# Antibody Fv designs against a winged helix-turn-helix regulator

The target was a winged helix-turn-helix transcriptional regulator from an Anaerolineae bacterium.

Target sequence: MVAKIQKMQEVDAETAAVVAETFKILADPTRVRLLAVLATREVCVSELTQLLEMEQSAISHQLRTLRALRLVRNRKVGRQVYYSLEDHPIRDLLTQGVAYAHLD

Starting Fv, numbered sequentially along each of the heavy and light chains: VH: EVKLVESGGGLVKPGGSLKLSCAASGFTSKYTLMSWVRQTPEKRLEWVVSITYSGYADYLDSVKGRFTVSRDNARNILYLQMTSLRSEDTAMYFCARRSLLLLPASPPNFVWGAGTSVTVSS VL: DVLMTQTPLSLPVSLGDQASISCRSSQTLEILEGDDLLDWFLQKPGQSPKLLIYKASNRASGVPDRFSGSGSGTDFTLKISRVEAEDLGVYYCFQSAYPPETFGGGTKLEIK

This is the structural model for those sequences.
């Protein structure tokens, strides 16, 4: 553990800002739950509102954010829009965050 | 150093077809958004289409069904297949690249090519 | 699509003047708390656009401090404190908060 701390002792200000902004994606419990669902399968908005017990407008707002960041993709089938998580390093951060939360 | 070089522009009649290419160098990350952006003779800029590494594309409504974007990730080449061309498609077409790893706190790493000219005229 | 309205369309100035360009969006551009996805580009004659300001108020690398961006939500401003000859060209605001991305109509900064 000590040796790994030493490899990170010099993080410049620009890198620190990028890291801080990246974790804003995960700094909302609802967004974490949404990302976790989308990481496993494709779902439509109505199913997300049911799974997360949230209003459609709140889910749609979160999806707008994720879509603008290109973290999700959508697919239209008739009147339904289905969402899934893109292949992005945020998957690894989410996985580690969940693992951290489950430590003893 | 990221560099983008467009090619394939030219003069074409209405209803014709043209395929643009953009050769990219200086990056290998799959977390890249590639785009075609056009500038009309009136100097308006329009974001024509974006495509992710996985092939997920978003098109400007007026070009849907006529233009097809694709990318060859192994060769770092972005393509735009244009068909059913109209006079309003006349523009300078720029290739553009943005890293999807650079979030709002860091400068967007926008790189633009010099453009390739497309003229649709009888 | 998000409409981006720039004013003025043409801005004649004398060298050394202050210049101010307005950009309004049809929807809020705030995507994460405090992050407005509004950028400013300058296109000099014969060149492709270059980034000046990102996330409303942050100067891109190499951009002089006489350029400043401000605003949030739907109303944004680019200011140049003392115009120099190298600042002439067309300025565009640009949003990436709502795909498809959209540009403002442009503001031509020119010598009067």
């Amino acid at each position: 553990m000590v040796a790994k701390i030493q490899k990170m002792q010099e993080v410049d200000a620009e890198t620190a800002a990028v890291v801080a902004e990246t974790f804003k994606i995960l700094a909302d419990p609802t967004r974490v739950r949404l990302l976790a669902v989308l990481a496993t399968r494709e779902v439509c908005v109505s199913e997300l509102t049911q799974l997360l017990e949230m209003e459609q407008s709140a889910i749609s707002h979160q999806l707008r954010t994720l879509r603008a960041l290109r973290l999700v993709r959508n697919r239209k089938v008739g009147r339904q829009v289905y969402y899934s998580l893109e292949d992005h390093p945020i998957r690894d951060l989410l996985t580690q965050g969940v693992a951290y939360a489950h430590l003893d | 150093e990221v560099k983008l070089v467009e090619s394939g522009g030219g003069l074409v009649k209405p209803g014709g077809s043209l395929k643009l290419s953009c050769a990219a160098s200086g990056f290998t990350s799959k977390y890249t958004l590639m785009s075609w952006v056009r500038q009309t003779p009136e100097k308006r800029l329009e974001w024509v289409v974006s495509i992710t590494y996985s092939g997920y594309a978003d098109y400007l409504d007026s070009v849907k069904g006529r233009f097809t974007v694709s990318r060859d990730n192994a060769r770092n080449i972005l393509y735009l297949q244009m068909t059913s061309l109209r006079s309003e498609d006349t523009a300078m077409y720029f290739c553009a690249r943005r890293s999807l790893l650079l979030l709002p706190a860091s400068p967007p790493n926008f790189v633009w090519g010099a453009g390739t000219s497309v003229t649709v005229s009888s | 699509d998000v409409l981006m309205t720039q004013t003025p369309l043409s801005l004649p100035v004398s060298l050394g003047d202050q210049a101010s360009i307005s950009c309004r969006s049809s929807q809020t551009l705030e995507i994460l708390e405090g992050d407005d996805l509004l950028d400013w580009f300058l296109q000099k004659p014969g060149q492709s656009p270059k980034l000046l300001i990102y996330k409303a108020s942050n100067r891109a690398s190499g951009v002089p401090d006489r350029f400043s961006g401000s605003g949030s939500g739907t109303d944004f401003t680019l200011k140049i404190s003392r115009v120099e000859a190298e600042d002439l060209g067309v300025y565009y605001c640009f949003q990436s908060a709502y795909p498809p991305e959209t540009f403002g109509g442009g503001t031509k900064l020119e010598i009067k």

All structures and binding changes came from a computational model that assessed predicted interfaces, and none was measured.

## 1. Heavy 56 and 98, light 35

The first design combined Y to D at heavy position 56, R to S at heavy 98 and D to E at light 35. Heavy Y56 had rested on target R73 and hydrogen-bonded to N74, heavy R98 had sat near target R70, and light D35 had paired with target K24.

On this prediction, the replacements would make binding weaker, so they were dropped. Heavy D56 formed a salt bridge with target R67 but lost N74 and lay near the like charge of E86. Heavy S98 made no steady contact, light E35 kept its pairing, and heavy L100 and L101 let go of target H88 and P89. These losses probably outweighed the new bridge.

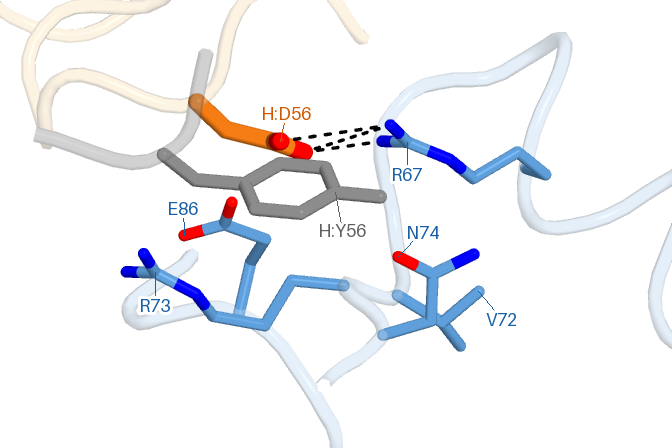
Y to D at heavy position 56 near target R67, R73, N74 and E86, with the old side chain gray, the new one orange and target residues blue. Here and below, any dashes link polar atoms that lie close in one sampled model; the text counts only contacts that most of the models share.

## 2. Heavy 58

D to N at heavy position 58 neutralized a CDR-H2 residue that had formed a salt bridge with target R67. Predicted affinity was neither clearly gained nor lost, and the parent sequence was kept. The asparagine only grazed R67, which suggested that the bridge contributed little.

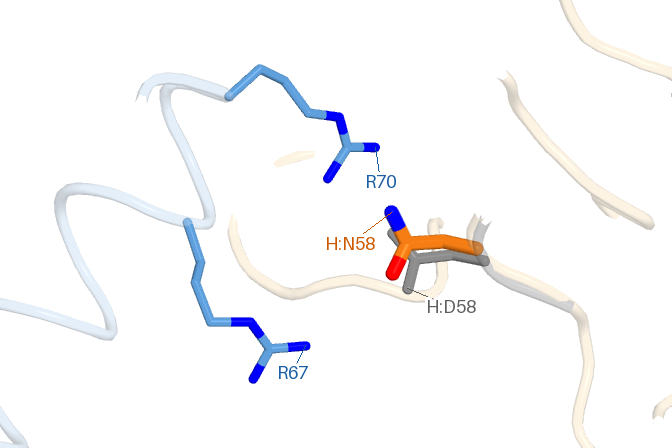
D to N at heavy position 58, with target R67 and R70.

## 3. Heavy 105

A to L at heavy position 105 enlarged a CDR-H3 residue with no steady target contact. The variant and the parent sequence were predicted to bind about equally, so alanine stayed. Leucine reached target E14 and V18, but this patch may have been too peripheral to matter.

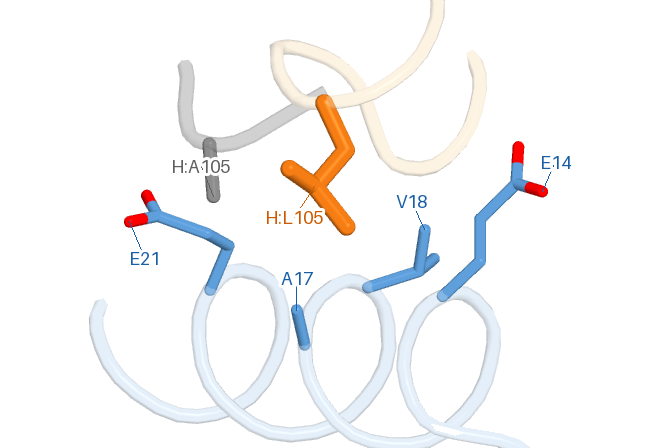
A to L at heavy position 105, with target E14, A17, V18 and E21.

## 4. Light 98

Y to E at light position 98 replaced a CDR-L3 ring that had leaned against target R64. This appeared to improve modelled binding, and the design became the parent sequence.

Glutamate still packed against R64 and added salt bridges to both R64 and R67 on the target helix. Matching these arginines with a negative charge probably explained the gain, even though heavy D58 lost its own bridge to R67 and light P99 left target A68.

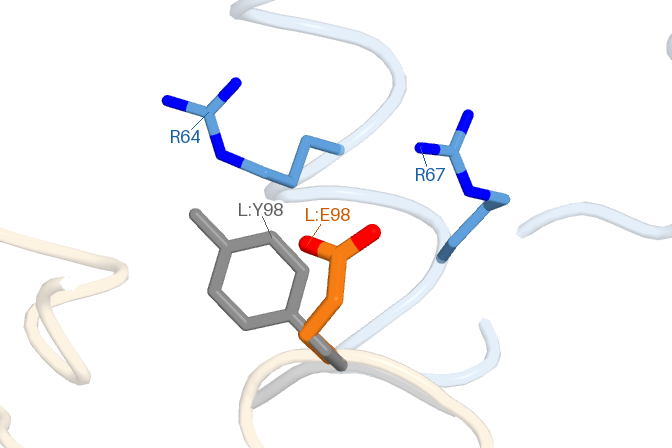
Y to E at light position 98, with target R64 and R67.

## 5. Heavy 104

P to V at heavy position 104 changed a CDR-H3 residue lying against target E21. Predicted binding was roughly equivalent to that of the parent sequence, which was retained. Valine made the same contact, so the proline ring did not seem essential.

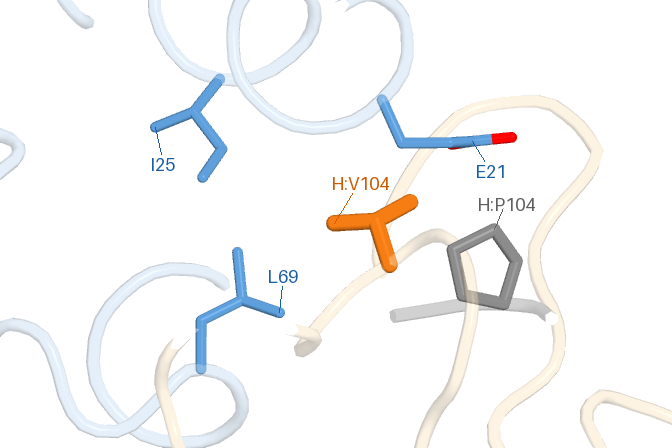
P to V at heavy position 104 near target E21, I25 and L69, with the old binder laid onto the new pose.

## 6. Light 35

D to E at light position 35 was now tried alone. This CDR-L1 aspartate had bridged to target K24 while lying close to the acidic E21. The prediction left binding about the same, and the replacement was not kept. Glutamate had both of the same neighbors, presumably preserving the balance of attraction and repulsion.

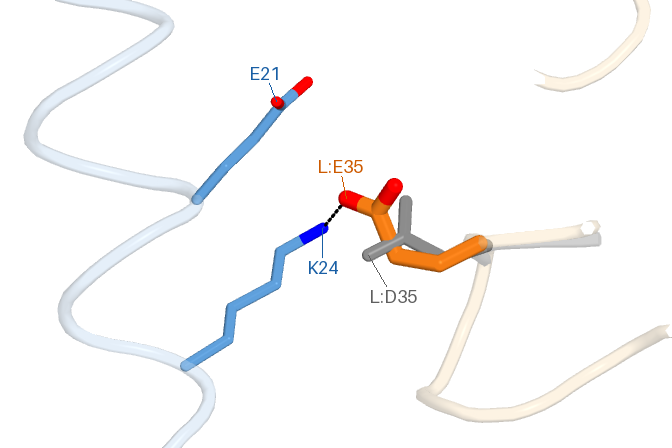
D to E at light position 35, with target E21 and K24.

## 7. Heavy 52

T to H at heavy position 52 altered a CDR-H2 residue that had only brushed target E86. Little computed affinity was gained or lost, so threonine remained. Histidine packed against E86, and light L37 and S96 picked up contacts. However, heavy Y56 lost a hydrogen bond to target N74 and heavy D58 lost a bridge to target R70, so the changes may have cancelled.

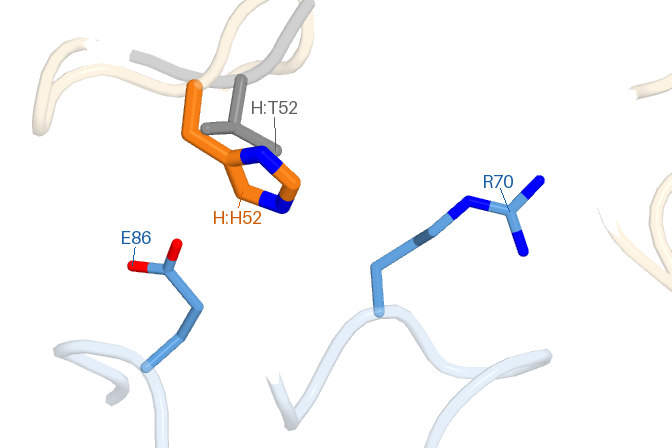
T to H at heavy position 52, with target R70 and E86.

## 8. Light 33

E to P at light position 33 changed a CDR-L1 residue whose backbone had hydrogen-bonded to target K24. The variant was predicted to bind tighter than the parent sequence and took its place.

Proline kept the same backbone bond, so the contacts did not explain the gain. Because proline restricts backbone motion, it may have held the loop in a shape suited to binding.

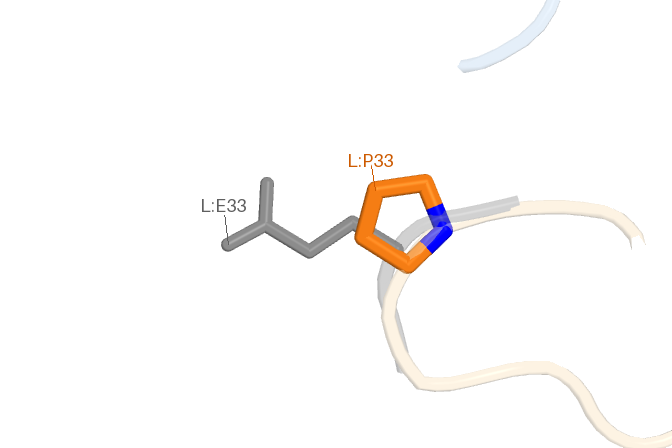
E to P at light position 33, with no target residue near enough to draw.

## 9. Heavy 98 and 107, light 33

This design joined R to G at heavy position 98, P to K at heavy 107 and P to Q at light 33. Heavy R98 had been near target R70, heavy P107 had lacked a steady contact, and light P33 had held the backbone bond to target K24.

The combination appeared to impair modelled binding and was set aside. Heavy K107 reached target E14, but heavy G98 had no stable partner and light Q33 only skimmed K24. Heavy L100 and L101 again lost target H88 and P89. Adding a glycine and removing two prolines may have loosened both loops.

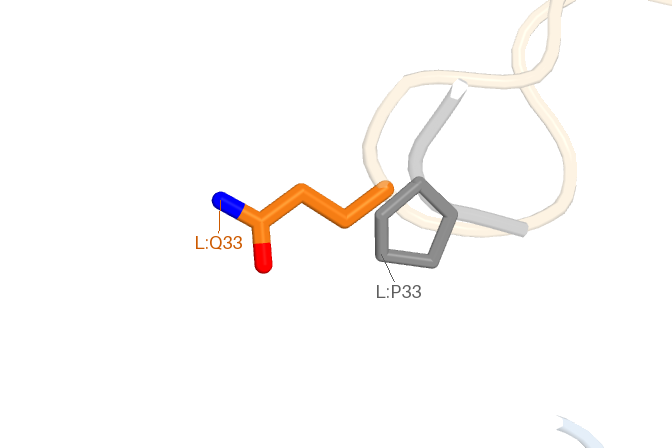
P to Q at light position 33, with no target residue near enough to draw.

## 10. Heavy 99, light 35 and 99

The replacements were S to D at heavy position 99, D to I at light 35 and P to I at light 99. Only light D35 had made steady contact, with target K24 and the like-charged E21. Against the parent sequence, predicted binding was stronger, and all three were carried forward.

Light I35 packed against E21 and light I99 against target R70, while heavy D99 still had no steady partner. Light L32 gained target I25, and the bridge to target R67 passed from light E98 back to heavy D58. Less repulsion and more nonpolar packing plausibly outweighed the lost K24 bridge, though no single replacement could be credited.

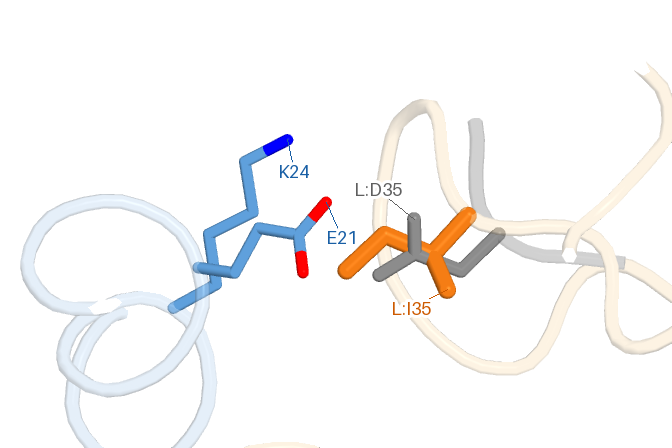
D to I at light position 35, with target E21 and K24.

## 11. Heavy 98 and 103, light 99

R to E at heavy position 98 came with L to I at heavy 103 and I to H at light 99. Heavy R98 and light I99 had both adjoined target R70, and heavy L103 had just reached target V18. Predicted affinity was lost as a result, and the parent sequence stood.

Heavy E98 formed no bridge to R70 despite its opposite charge. Heavy I103 met target P89, light H99 shifted to target R67, and heavy L33 also left R70. Reduced packing around R70 was one possible cause.

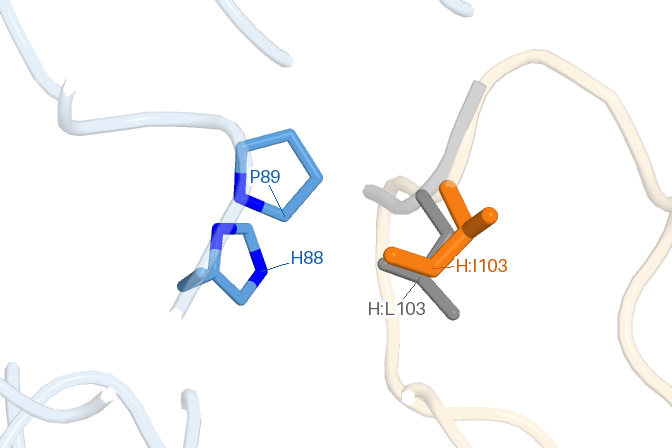
L to I at heavy position 103, with target H88 and P89.

## 12. Heavy 54

S to Y at heavy position 54 replaced a CDR-H2 serine that had hydrogen-bonded to target R73 and E86. The variant was predicted to bind more weakly than the parent sequence and was discarded. Tyrosine lay against target D87 and made neither bond, probably because its hydroxyl sat too far from the backbone to stand in for serine's.

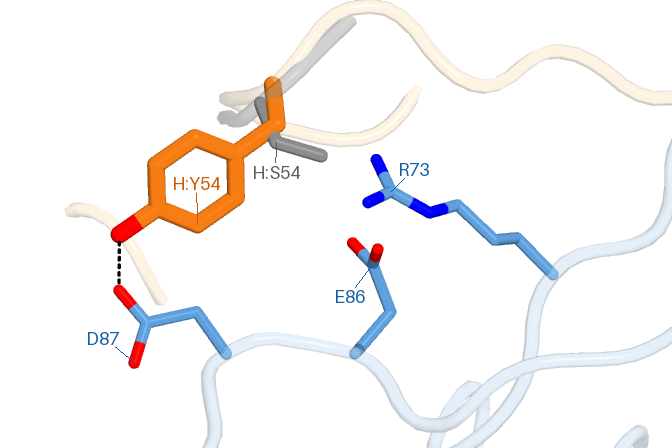
S to Y at heavy position 54, with target R73, E86 and D87.

## 13. Heavy 52

T to L at heavy position 52 removed a threonine that, in this parent sequence, hydrogen-bonded to target E86. It appeared to have little effect on computed binding and was not adopted. Leucine packed against target R70 and E86, perhaps compensating for the lost bond.

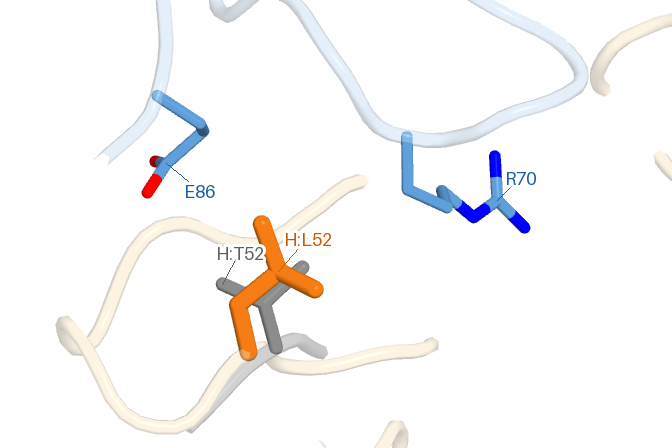
T to L at heavy position 52, with target R70 and E86.

## 14. Heavy 54 and 102, light 33

This design combined S to L at heavy position 54, L to Y at heavy 102 and P to F at light 33. The serine had bonded to target R73 and E86, the leucine had touched target L69, and the proline backbone had bonded to target K24. Predicted binding was far weaker than for the parent sequence, which stayed.

Heavy Y102 moved to target T22, while heavy L54 and light F33 scarcely reached the target. The links from heavy T52 to target E86 and heavy D58 to target R67 also vanished. Losing polar contacts on both chains at once may explain the size of the drop.

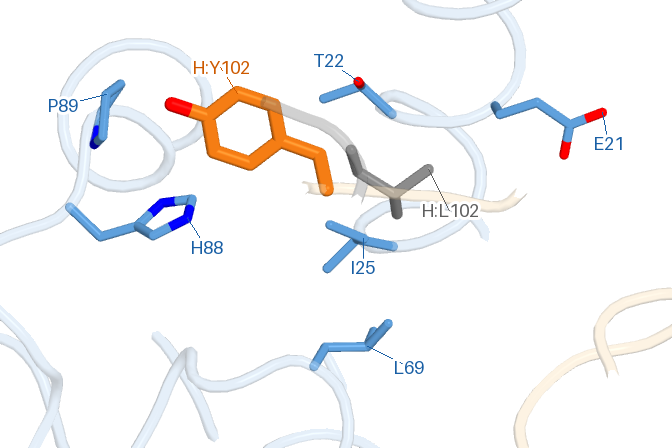
L to Y at heavy position 102, with target E21, T22, I25, L69, H88 and P89.

## 15. Heavy 58

D to Q at heavy position 58 removed the charge paired with target R67. On this prediction, binding would be essentially no different, so aspartate was retained. Glutamine merely brushed target R70, heavy L33 lost R70, and light I31 and L37 gained target A68. As with asparagine, the bridge seemed dispensable.

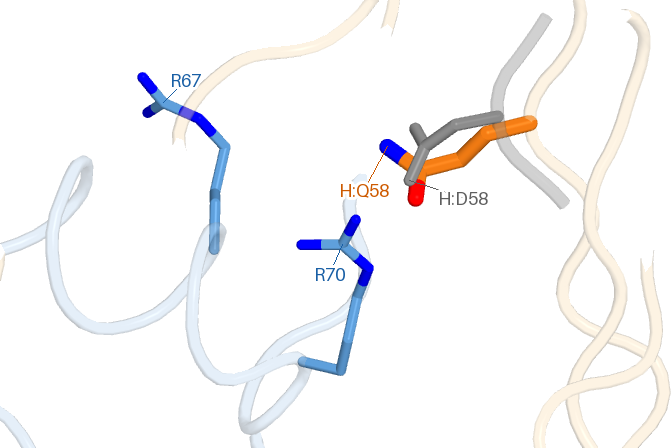
D to Q at heavy position 58, with target R67 and R70.

## 16. Heavy 31 and 54, light 28

The replacements were Y to N at heavy position 31, S to V at heavy 54 and T to D at light 28. The tyrosine had rested on target P89, the serine had bonded to target R73 and E86, and the threonine backbone to target R64. Together they cost predicted affinity and were dropped.

Light D28 kept its backbone bond, but heavy N31 only grazed target H88. Heavy V54 touched E86 without bonding, and heavy T52 and Y56 each lost a hydrogen bond. The weakened CDR-H2 network probably contributed, as may the missing ring.

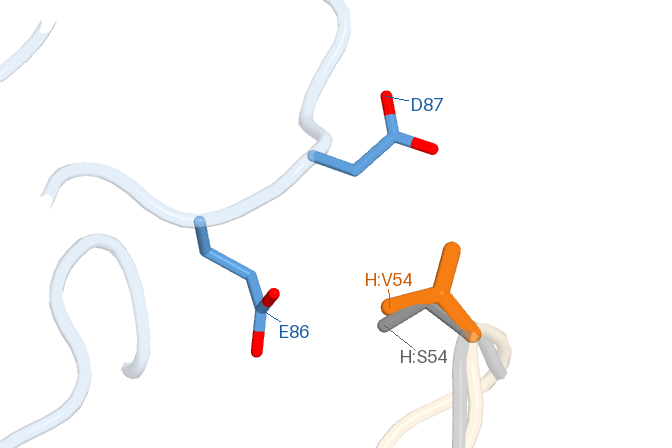
S to V at heavy position 54 near target E86 and D87, with the old binder laid onto the new pose.

## 17. Heavy 103

L to F at heavy position 103 enlarged a CDR-H3 residue in marginal contact with target V18. The variant was expected to bind about as well as the parent sequence, which was kept. Phenylalanine lay against target E21, T22 and L69, and heavy L102 gained target H88. The contacts did not explain why this extra packing brought no benefit.

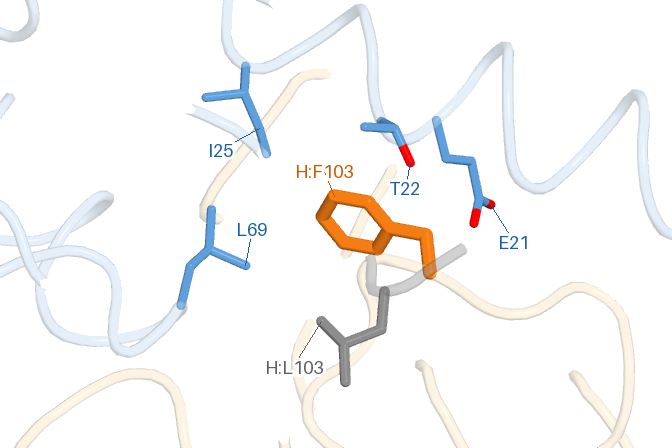
L to F at heavy position 103 near target E21, T22, I25 and L69, with the old binder laid onto the new pose.

## 18. Heavy 58, light 99 and 101

D to N at heavy position 58 accompanied I to L at light 99 and E to F at light 101. Heavy D58 had bridged to target R67, while light I99 had packed against target R70 and light E101 had bridged to it. The set appeared to impair modelled binding and was not kept.

Heavy N58 and light L99 made no lasting contact, and light F101 hardly met R70. Since the heavy replacement had been neutral alone in an earlier background, losing the hold on R70 was the likelier cause.

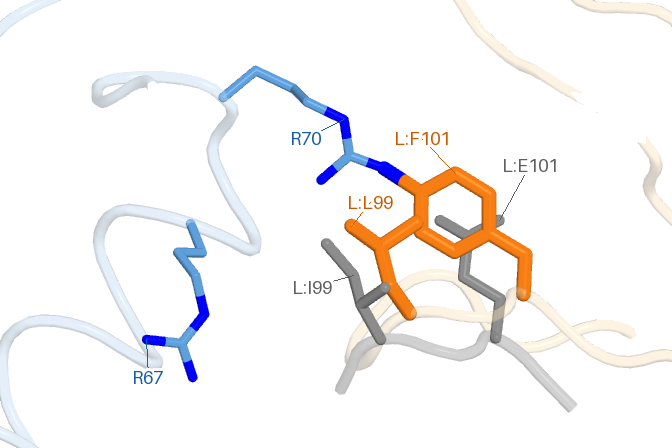
E to F at light position 101 and I to L at light position 99, with target R67 and R70.

## Best design and what the predictions favored

Design 10 was the best overall, with predicted binding far stronger than at the start. It carried heavy D99 and light P33, I35, E98 and I99.

Final sequence: VH: EVKLVESGGGLVKPGGSLKLSCAASGFTSKYTLMSWVRQTPEKRLEWVVSITYSGYADYLDSVKGRFTVSRDNARNILYLQMTSLRSEDTAMYFCARRDLLLLPASPPNFVWGAGTSVTVSS VL: DVLMTQTPLSLPVSLGDQASISCRSSQTLEILPGIDLLDWFLQKPGQSPKLLIYKASNRASGVPDRFSGSGSGTDFTLKISRVEAEDLGVYYCFQSAEIPETFGGGTKLEIK

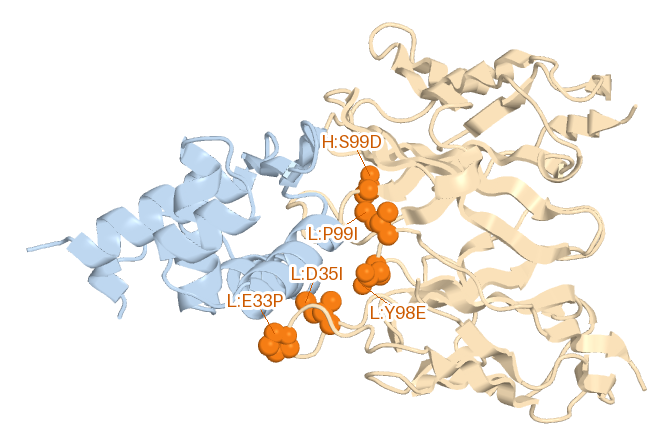
The final complex, with the target pale blue, the binder pale orange and side chains that differ from the start as orange spheres.

On the light chain, the predictions favored acids facing the target's arginines: E98 for R64 and, less directly shown, E101 for R70. They also favored proline at light 33. Isoleucines at light 35 and 99, against target E21 and R70, were supported only as a group with heavy D99.

On the heavy chain, they favored a small hydrogen-bonding serine at 54 for target R73 and E86, probably helped by Y56 against target R73 and N74. Heavy R98 seemed worth keeping despite its like-charged neighbor, since every design replacing it fared worse, although none changed it alone.

The changes to avoid were bulky or nonpolar residues at heavy 54 and combinations that stripped contacts from target R70. Heavy 52 and 58 tolerated the single replacements tried, and different nonpolar side chains at heavy 103 to 105 brought no predicted gain.